A surface that mixes charged side chains with small nonpolar patches poses a chemical problem: a binder must cover the patches while compensating every polar group it strips of water. Here that surface is a largely helical site on an antibiotic biosynthesis monooxygenase from Paenibacillus, and the binder is an antibody Fv.

Target sequence: MPIRDKRDELAEILLEAAALLRDNKDCELYIVNVSDSDPNAVWVTELWSSQDAHAASLEGADTSELLKRGRPLIAGAEPLKLKPLGGKGF

Starting design: VH: QVQLVESGGGVVQPGRSLRLSCAASGFTFSDSAMHWVRQAPGKGLEWVAIIYASGSLKYYADSVKGRFTISRDNSKNTLHLQMNSLRAEDTAIYYCARLFSGLKWLLGNPEEDVWGQGTTVTVSS VL: QSVLTQPPSVSEAPRQRVTISCSGSSSLSDKFEVNWYQQFPGKAPKLLIYYDDERASGVSDRFSGSKSGTSASLAISGLQSEDEAYYYCAAPYSNNGVWVFGGGTKLTVL

Computed backbone of the complex, before any changes:
């Protein structure tokens, strides 16, 4: 498959995850992005009430199933853990 | 070398308390959720509790809820299980474990489980 | 009551193939993914399979997992005497990392 098709398929799976997370009160933001500079990259911007709440969300059956479907589409993943200092929109 | 070593087991009467400890080495303990799993003599495995990496989120099996407390000290790489109001049915080998993590699977490098050799708790009159 | 049900024992001749089933209770979603563990007497369990069908590092390709609906299976091909052990399925429950283990299956190699 073309690399762009795999990127778009992964983005759709991540949008399914965002939809599941709408009812999760510990997930405050979940934004799926594509890169203007790298057509092969998908970025997710997340804000969670705690790191433990984020880790627990990955143990749920629905989230685990989505991750299993998405993993073959991922060539690499580079998570960045950040502490928010504040901002607008949350 | 990745290792978990449990301690604190023993023989106690019903209604008494015990505190189990688990010393971790060879991995970044503060990045991992940790579990207790027990096995009664001649029986299968029973999951007991999880504590997530920072210690702020904990869950328990119904059989121990309200009686057991899981805790961790990330500065000392130790996991604990405070067991109150012990009953005969709590008699088991108790394992400290680092179990599979969905986040680490996503990163393409799932770590192997790590289990200790267990510590034996016997609750008898 | 176990949420995951396994046969108490299975047996098969050397070099043959055996399957061990793990059935979810009626309260389980068909979205549950299971892990499989091997335990020798007097030893701690060892992870064989995670997320239904992914083999853990260093595990022989004679071990494989599959799942259909709420029923999962562990298959062991080319049976060897050293495969004699207890085998457990386990799943994270659908809520926040609570786990459940099946009752375990004793495999005997005849």
């Amino acid at each position: 498959m073309p690399i762009r098709d795999k990127r778009d398929e992964l983005a759709e799976i991540l949008l399914e995850a965002a939809a599941l997370l709408r009812d999760n009160k510990d997930c405050e933001l979940y934004i799926v992005n594509v890169s203007d500079s790298d057509p092969n990259a998908v970025w997710v911007t997340e804000l969670w009430s705690s790191q433990d709440a984020h880790a627990a969300s990955l143990e749920g059956a629905d989230t685990s199933e989505l991750l299993k479907r998405g993993r073959p589409l991922i060539a690499g993943a580079e998570p960045l853990k950040l502490k928010p200092l504040g901002g607008k929109g949350f | 070398q990745v290792q978990l070593v449990e301690s604190g087991g023993g023989v106690v009467q019903p209604g008494r308390s015990l505190r189990l400890s688990c010393a971790a080495s060879g991995f970044t303990f503060s990045d991992s959720a940790m579990h207790w799993v027990r096995q009664a003599p001649g029986k299968g495995l029973e999951w007991v509790a999880i504590i997530y990496a920072s210690g702020s989120l904990k869950y328990y099996a119904d059989s121990v809820k309200g009686r057991f407390t899981i805790s961790r000290d990330n500065s000392k790489n130790t996991l604990h299980l405070q067991m109150n109001s012990l009953r005969a049915e709590d008699t088991a080998i108790y394992y400290c474990a680092r179990l599979f993590s969905g986040l680490k699977w996503l990163l393409g490098n799932p770590e192997e489980d790590v289990w200790g050799q267990g510590t034996t708790v016997t609750v008898s009159s | 009551q176990s949420v995951l049900t396994q046969p108490p024992s299975v047996s098969e001749a050397p070099r043959q193939r055996v399957t061990i089933s793990c059935s979810g209770s009626s309260s389980l979603s068909d979205k549950f993914e299971v892990n499989w563990y091997q335990q020798f007497p007097g030893k701690a369990p060892k992870l064989l399979i995670y997320y239904d069908d992914e083999r853990a590092s260093g595990v022989s390709d004679r071990f494989s997992g599959s799942k259909s609906g709420t029923s999962a299976s562990l298959a062991i091909s080319g049976l060897q005497s050293e495969d004699e052990a207890y085998y457990y399925c386990a799943a994270p429950y659908s809520n926040n990392g609570v786990w459940v283990f099946g009752g375990g299956t004793k495999l005997t190699v005849l």

All structures are computed, and every verdict on binding is a prediction drawn from a modelled interface, with nothing measured. Binder residues carry the prefix VH or VL, and unprefixed residues belong to the target. Numbering is sequential along each chain.

Step 1. VL E33 lies against S64 and E65. Could VL E33L cost the binder some of its grip?

Prediction: No, the grip tightens, and the substitution is kept. Leucine retains both contacts and reaches K68. Elsewhere, VL S29 hydrogen-bonds to D62, VL E54 forms a salt bridge with K68, and VL P92 meets A61. Removing a negative charge beside E65 probably helps.

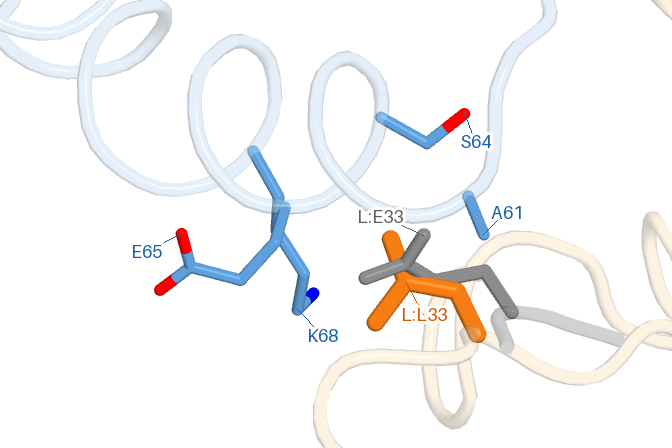
VL E33L near S64, E65 and K68, with the old side chain gray, the new one orange and target residues blue. Only one of the repeated predictions is pictured each time, with dashes for its possible hydrogen bonds; the text counts only contacts that most of the models share.

Step 2. VH L103 touches L58, and VH L107 touches P79. Is it correct that a variant with VH L103I and VH L107T outperforms the best design so far?

Prediction: No, it underperforms and is dropped. Isoleucine still meets L58, but threonine only grazes P79, and VH W105 loses its K68 contact and backbone hydrogen bond to R71. Either branched newcomer may unsettle CDR-H3.

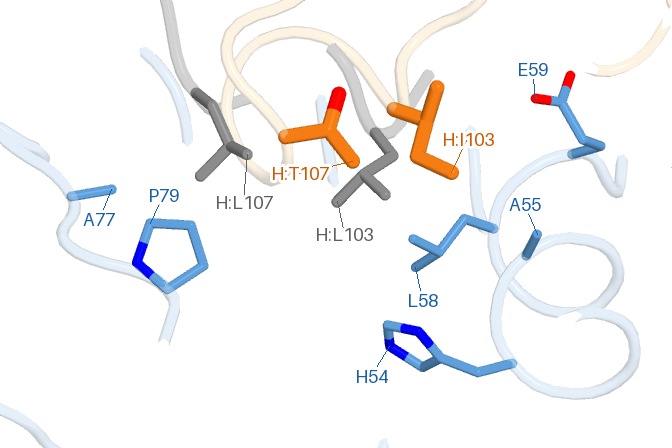
VH L103I and VH L107T, with L58, A77 and P79.

Step 3. VH S54 hydrogen-bonds to D52, while VL S94 pairs backbone to backbone with A61. Would VH S54E plus VL S94D strengthen the grip?

Prediction: Yes, binding strengthens, and both carry forward. The glutamate rests against Q51 and D52 and hydrogen-bonds to their backbone, which may outweigh the like charge of D52. The aspartate keeps the A61 bond, and VL N95 gains contact with G60. Neither substitution can be credited alone.

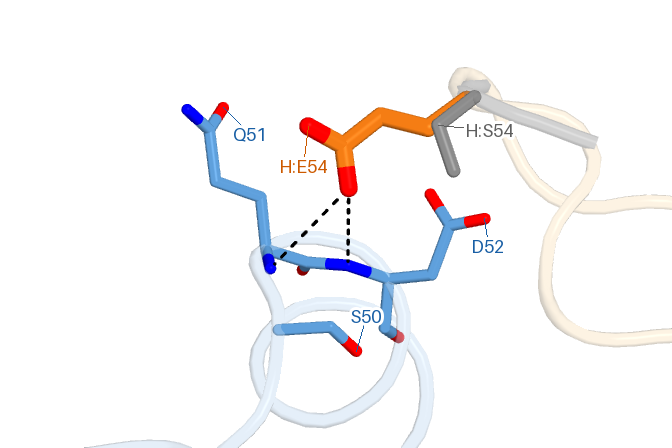
VH S54E beside S50, Q51 and D52.

Step 4. VH S56 hydrogen-bonds to D52 through both backbone and side chain. Would VH S56H be expected to raise or lower binding?

Prediction: Neither; binding likely stays about the same, and serine remains. Histidine keeps only the backbone bond, suggesting that the hydroxyl is dispensable.

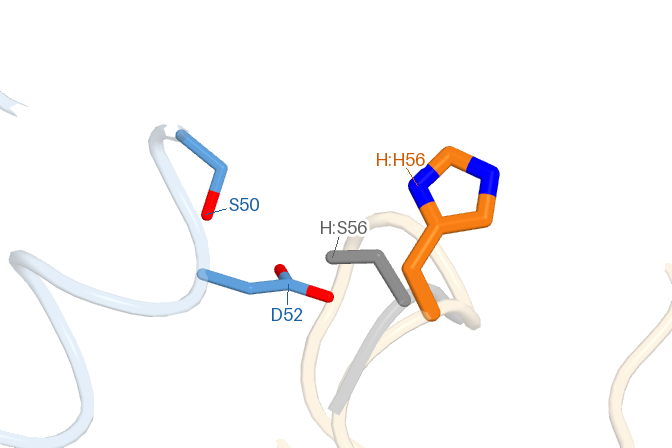
VH S56H beside S50 and D52.

Step 5. VH Y52 covers D52, A55 and A56, while VH G108 just brushes R71. Can I order VH Y52N with VH G108S without worrying about losing binding?

Prediction: No, binding likely drops sharply, so the pair is discarded. The variant cannot be placed reliably on the target, leaving its contacts unknown. Losing the aromatic cover over two alanines is a plausible cause, as is losing glycine's flexibility.

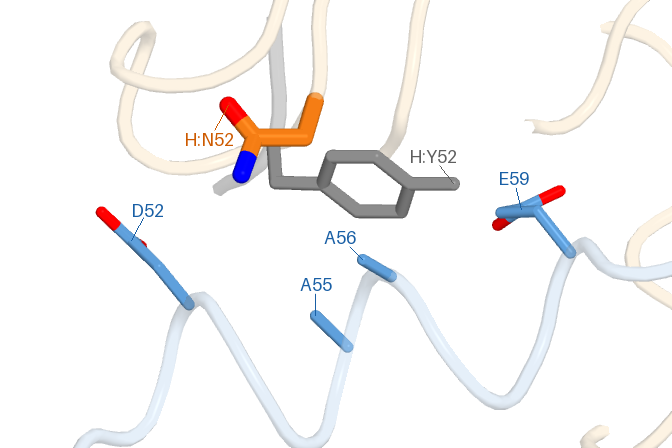
VH Y52N, with D52, A55 and A56.

Step 6. Near that same tyrosine, VH L57 touches D52 and makes a backbone hydrogen bond to it. If the best design so far acquires VH Y52K and VH L57M, which way does binding move?

Prediction: Steeply downward, most likely, and neither is kept. Again no dependable arrangement emerges. Both variants lacking the tyrosine fare badly, which points to its ring, although each carries a second substitution.

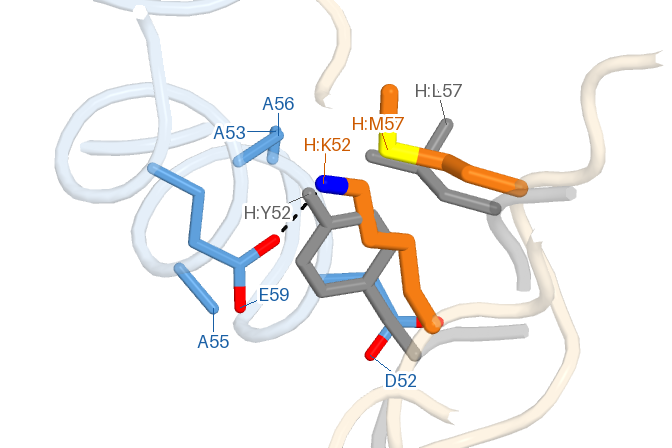
VH Y52K and VH L57M, with D52, A53, A55 and A56.

Step 7. VH S101 hydrogen-bonds to E59, and VL P92 sits against A61. Could VH S101A with VL P92N cost the binder some grip?

Prediction: Yes, the grip loosens greatly, and both are dropped. Alanine makes no lasting contact, while asparagine bonds to E59 and leaves A61. Despite new contacts nearby, backbone bonds from VH G102 to E59 and VH W105 to R71 disappear, suggesting that CDR-H3 settles less favorably.

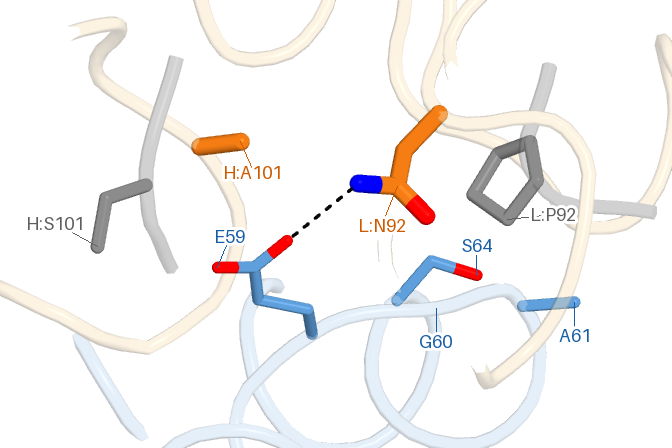
VL P92N and VH S101A around E59, G60 and A61.

Step 8. VH L57 holds D52, and VL G97 scarcely reaches E59. Is it correct that combining VH L57I and VL G97S beats the best design so far?

Prediction: No, the variant falls far short and is set aside. Isoleucine touches D52 and A53 but lacks the backbone bond, and serine only skims A56 and E59. VL P92 and VL D94 both lose A61, perhaps because CDR-L3 needs its glycine, though either substitution could explain the outcome.

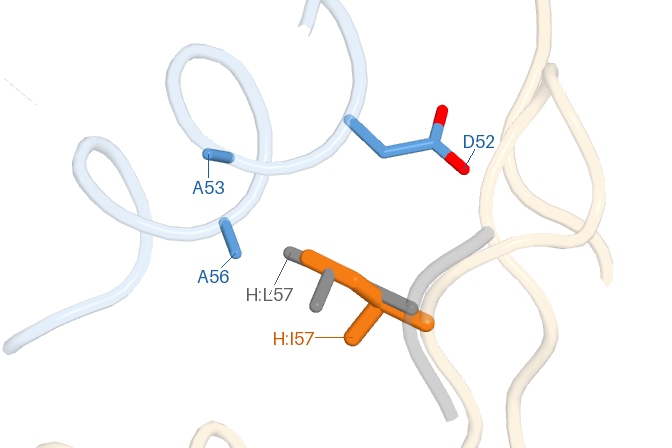
VH L57I beside D52, A53 and A56.

Step 9. VH E54 engages Q51 and D52. VH W105 lies across L67, K68 and R71, with a backbone bond to R71. Would VH E54D plus VH W105F strengthen the grip?

Prediction: No, the grip weakens severely, and the pair is rejected. There is no trustworthy structure to explain why. Aspartate might hold its charge near D52 without glutamate's reach, or the smaller ring might cover too little.

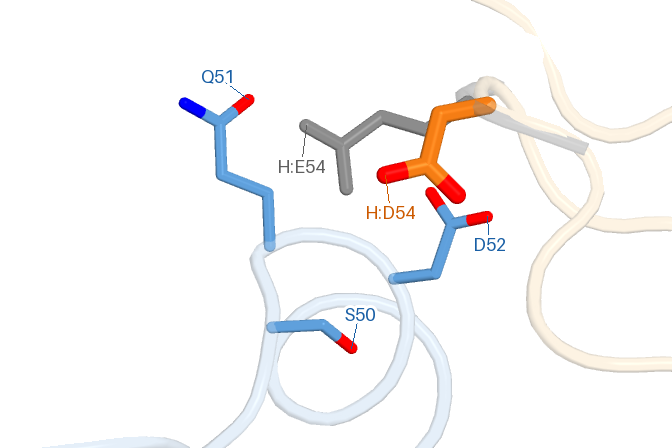
VH E54D beside S50, Q51 and D52.

Step 10. VH N109 has no stable target contact, whereas VL P92 meets A61. Should VH N109E with VL P92F raise or lower binding?

Prediction: Lower it greatly, most likely, so neither stays. The glutamate finds no steady partner, phenylalanine lies against E59, and the binder shifts. Other contacts form, but VH G102 loses its E59 bond and VH W105 leaves L67 and K68. The ring may be too bulky for proline's place.

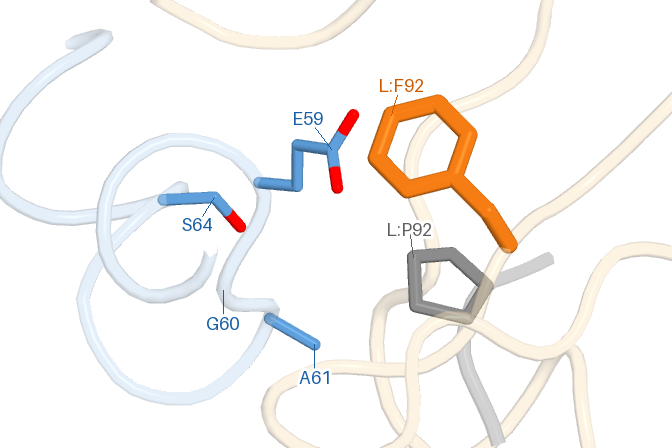
VL P92F near E59, G60 and A61.

Step 11. VL P92Y changes only that proline next to A61. Can I order it without fear of losing binding?

Prediction: No, binding likely falls steeply, and proline stays. Tyrosine hardly reaches E59, and the binder shifts again, with the same losses at VH G102 and VH W105 despite a salt bridge from VH K104 to E59. This substitution suffices for the damage. Since all three replacements fare badly, proline's compact, rigid ring probably helps seat the loops.

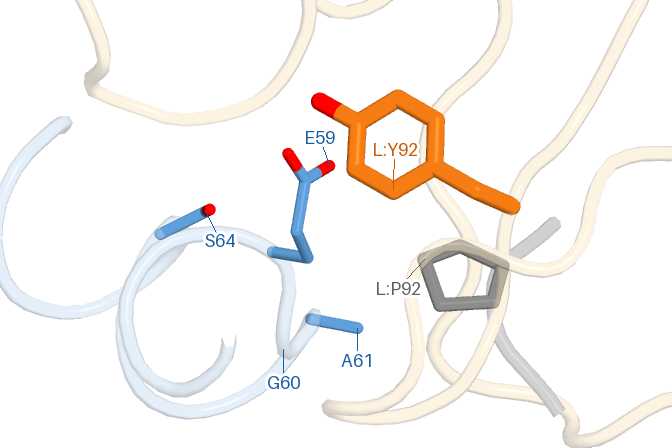
VL P92Y near E59, A61 and S64.

Step 12. VH L103 touches L58 and makes a backbone bond to E59, while VH W105 spans L67, K68 and R71. Supposing the best design so far acquires VH L103E and VH W105F, where does binding go?

Prediction: Upward, most likely, and both are adopted. Glutamate keeps leucine's contacts and adds A55, presumably using its nonpolar stem. Phenylalanine covers the same three residues, though without the R71 backbone bond. VH Y52 also gains E59, and VH L106 gains L58. The credit cannot be divided, but phenylalanine's success here casts suspicion on VH E54D in step 9.

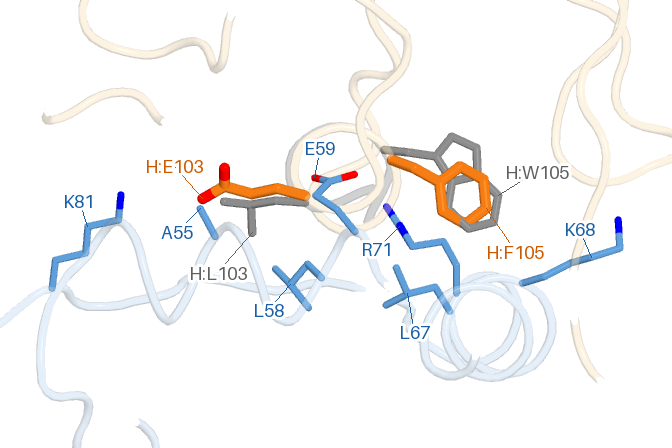
VH L103E and VH W105F, with A55, L58, L67, K68 and R71.

Step 13. VH L106 touches L58 and L67 and has a backbone bond to R71. VL L33 meets S64, E65 and K68. Could VH L106D with VL L33T cost some grip?

Prediction: Yes, a great deal, and both leucines stay. Threonine hydrogen-bonds to S64 but loses E65, while aspartate makes only glancing contact with L67 and A77. A short, charged side chain probably suits the nonpolar patch poorly, though threonine may share the blame.

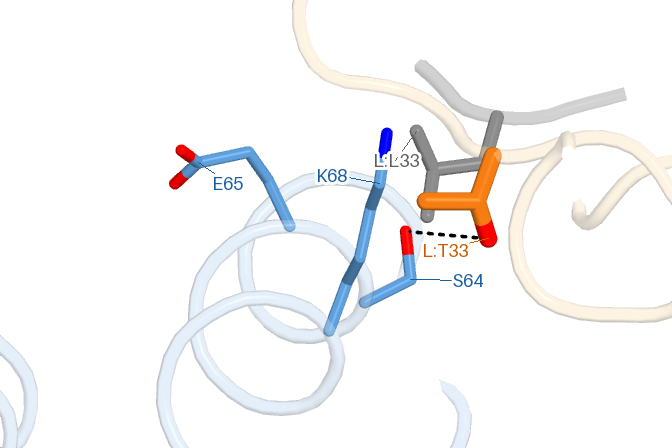
VL L33T beside S64, E65 and K68.

Step 14. VH F105 covers L67, K68 and R71, and VL Y51 lies against S64 and K68. Is it correct that VH F105L with VL Y51G outperforms the best design so far?

Prediction: No, it underperforms by a wide margin and is dropped. Leucine misses K68, glycine retains only a backbone bond to it, and VH L106 loses its L58 contact and R71 bond. The two rings probably serve to enclose the lysine's hydrocarbon stem.

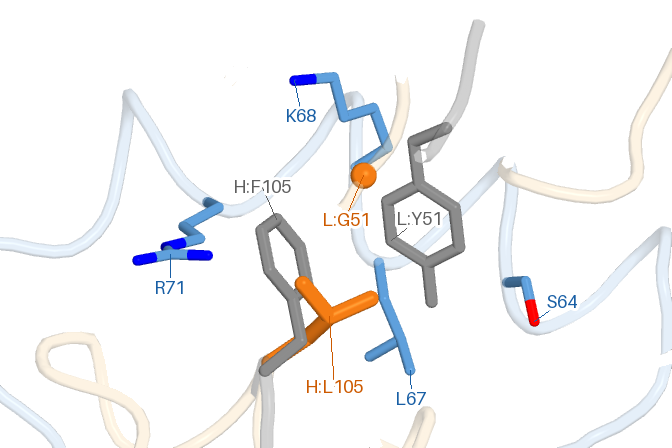
VH F105L and VL Y51G around S64, L67, K68 and R71.

Step 15. VH G102 makes a backbone hydrogen bond to E59. Would VH G102I strengthen the binder's hold?

Prediction: No, the hold weakens sharply, so glycine remains. Isoleucine keeps the bond and touches L58, E59, S64 and K68. However, VH Y52 loses its E59 contact, VH E103 its E59 bond, and VH F105 its L67 contact. The added bulk seems to displace its neighbors.

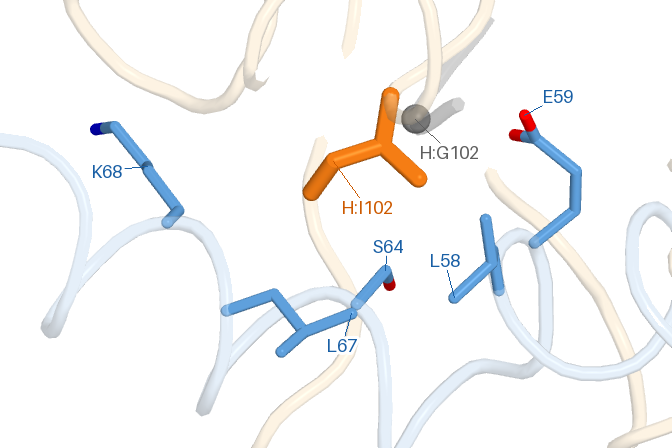
VH G102I among L58, E59, S64 and K68.

Step 16. VH L57 contacts D52. VL N95 touches G60 and D62, hydrogen-bonding to the D62 side chain and the backbone of A61 and D62. Would VH L57F with VL N95L raise or lower binding?

Prediction: Lower it greatly, most likely, and neither is kept. Phenylalanine retains D52 and adds A53 and A56, but the new leucine merely touches D62. The lost hydrogen bonds are the likelier cause, although no variant replacing VH L57 fares well.

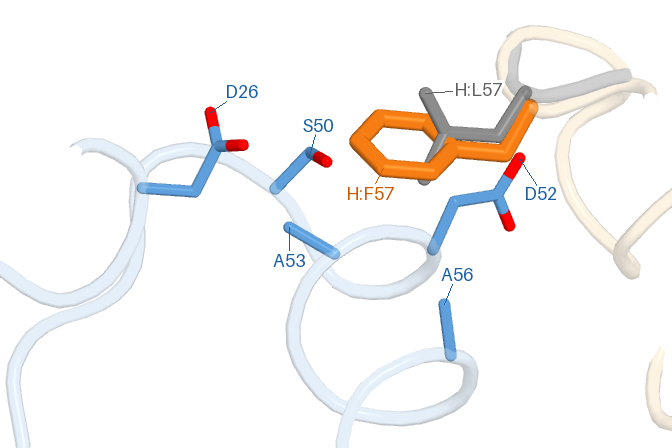
VH L57F beside D52, A53 and A56.

The best design overall comes from step 12 and carries VH S54E, VH L103E, VH W105F, VL E33L and VL S94D. It is predicted to bind far better than the start, with moderate confidence in its modelled interface.

Final design: VH: QVQLVESGGGVVQPGRSLRLSCAASGFTFSDSAMHWVRQAPGKGLEWVAIIYAEGSLKYYADSVKGRFTISRDNSKNTLHLQMNSLRAEDTAIYYCARLFSGEKFLLGNPEEDVWGQGTTVTVSS VL: QSVLTQPPSVSEAPRQRVTISCSGSSSLSDKFLVNWYQQFPGKAPKLLIYYDDERASGVSDRFSGSKSGTSASLAISGLQSEDEAYYYCAAPYDNNGVWVFGGGTKLTVL

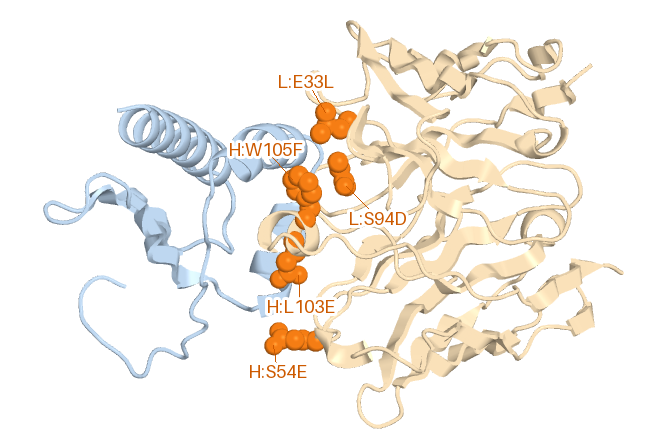
The final complex, with the target pale blue, the binder pale orange and side chains that differ from the start as orange spheres.

The predictions favor a binder that surrounds D52 with backbone hydrogen bonds from CDR-H2, with tyrosine at VH 52 over A55 and A56, glutamate at VH 54 and leucine at VH 57. VH 56 accepts serine or histidine. Along L58, L67, K68 and R71, they favor nonpolar cover: rings at VH 105 and VL 51, and leucines at VH 106 and VL 33, the latter sparing E65 an acidic neighbor. Glutamate fits at VH 103, at least alongside VH F105.

From E59 to D62, the predictions favor compact residues and well-placed hydrogen bonds, supplied by VH S101, VH G102, VL P92 and VL N95. The clearest things to avoid are bulky side chains at VH 102 and VL 92. Paired substitutions also argue, less firmly, against removing the aromatic rings, shortening VH 54 to aspartate, putting aspartate at VH 106 or making VL 95 nonpolar.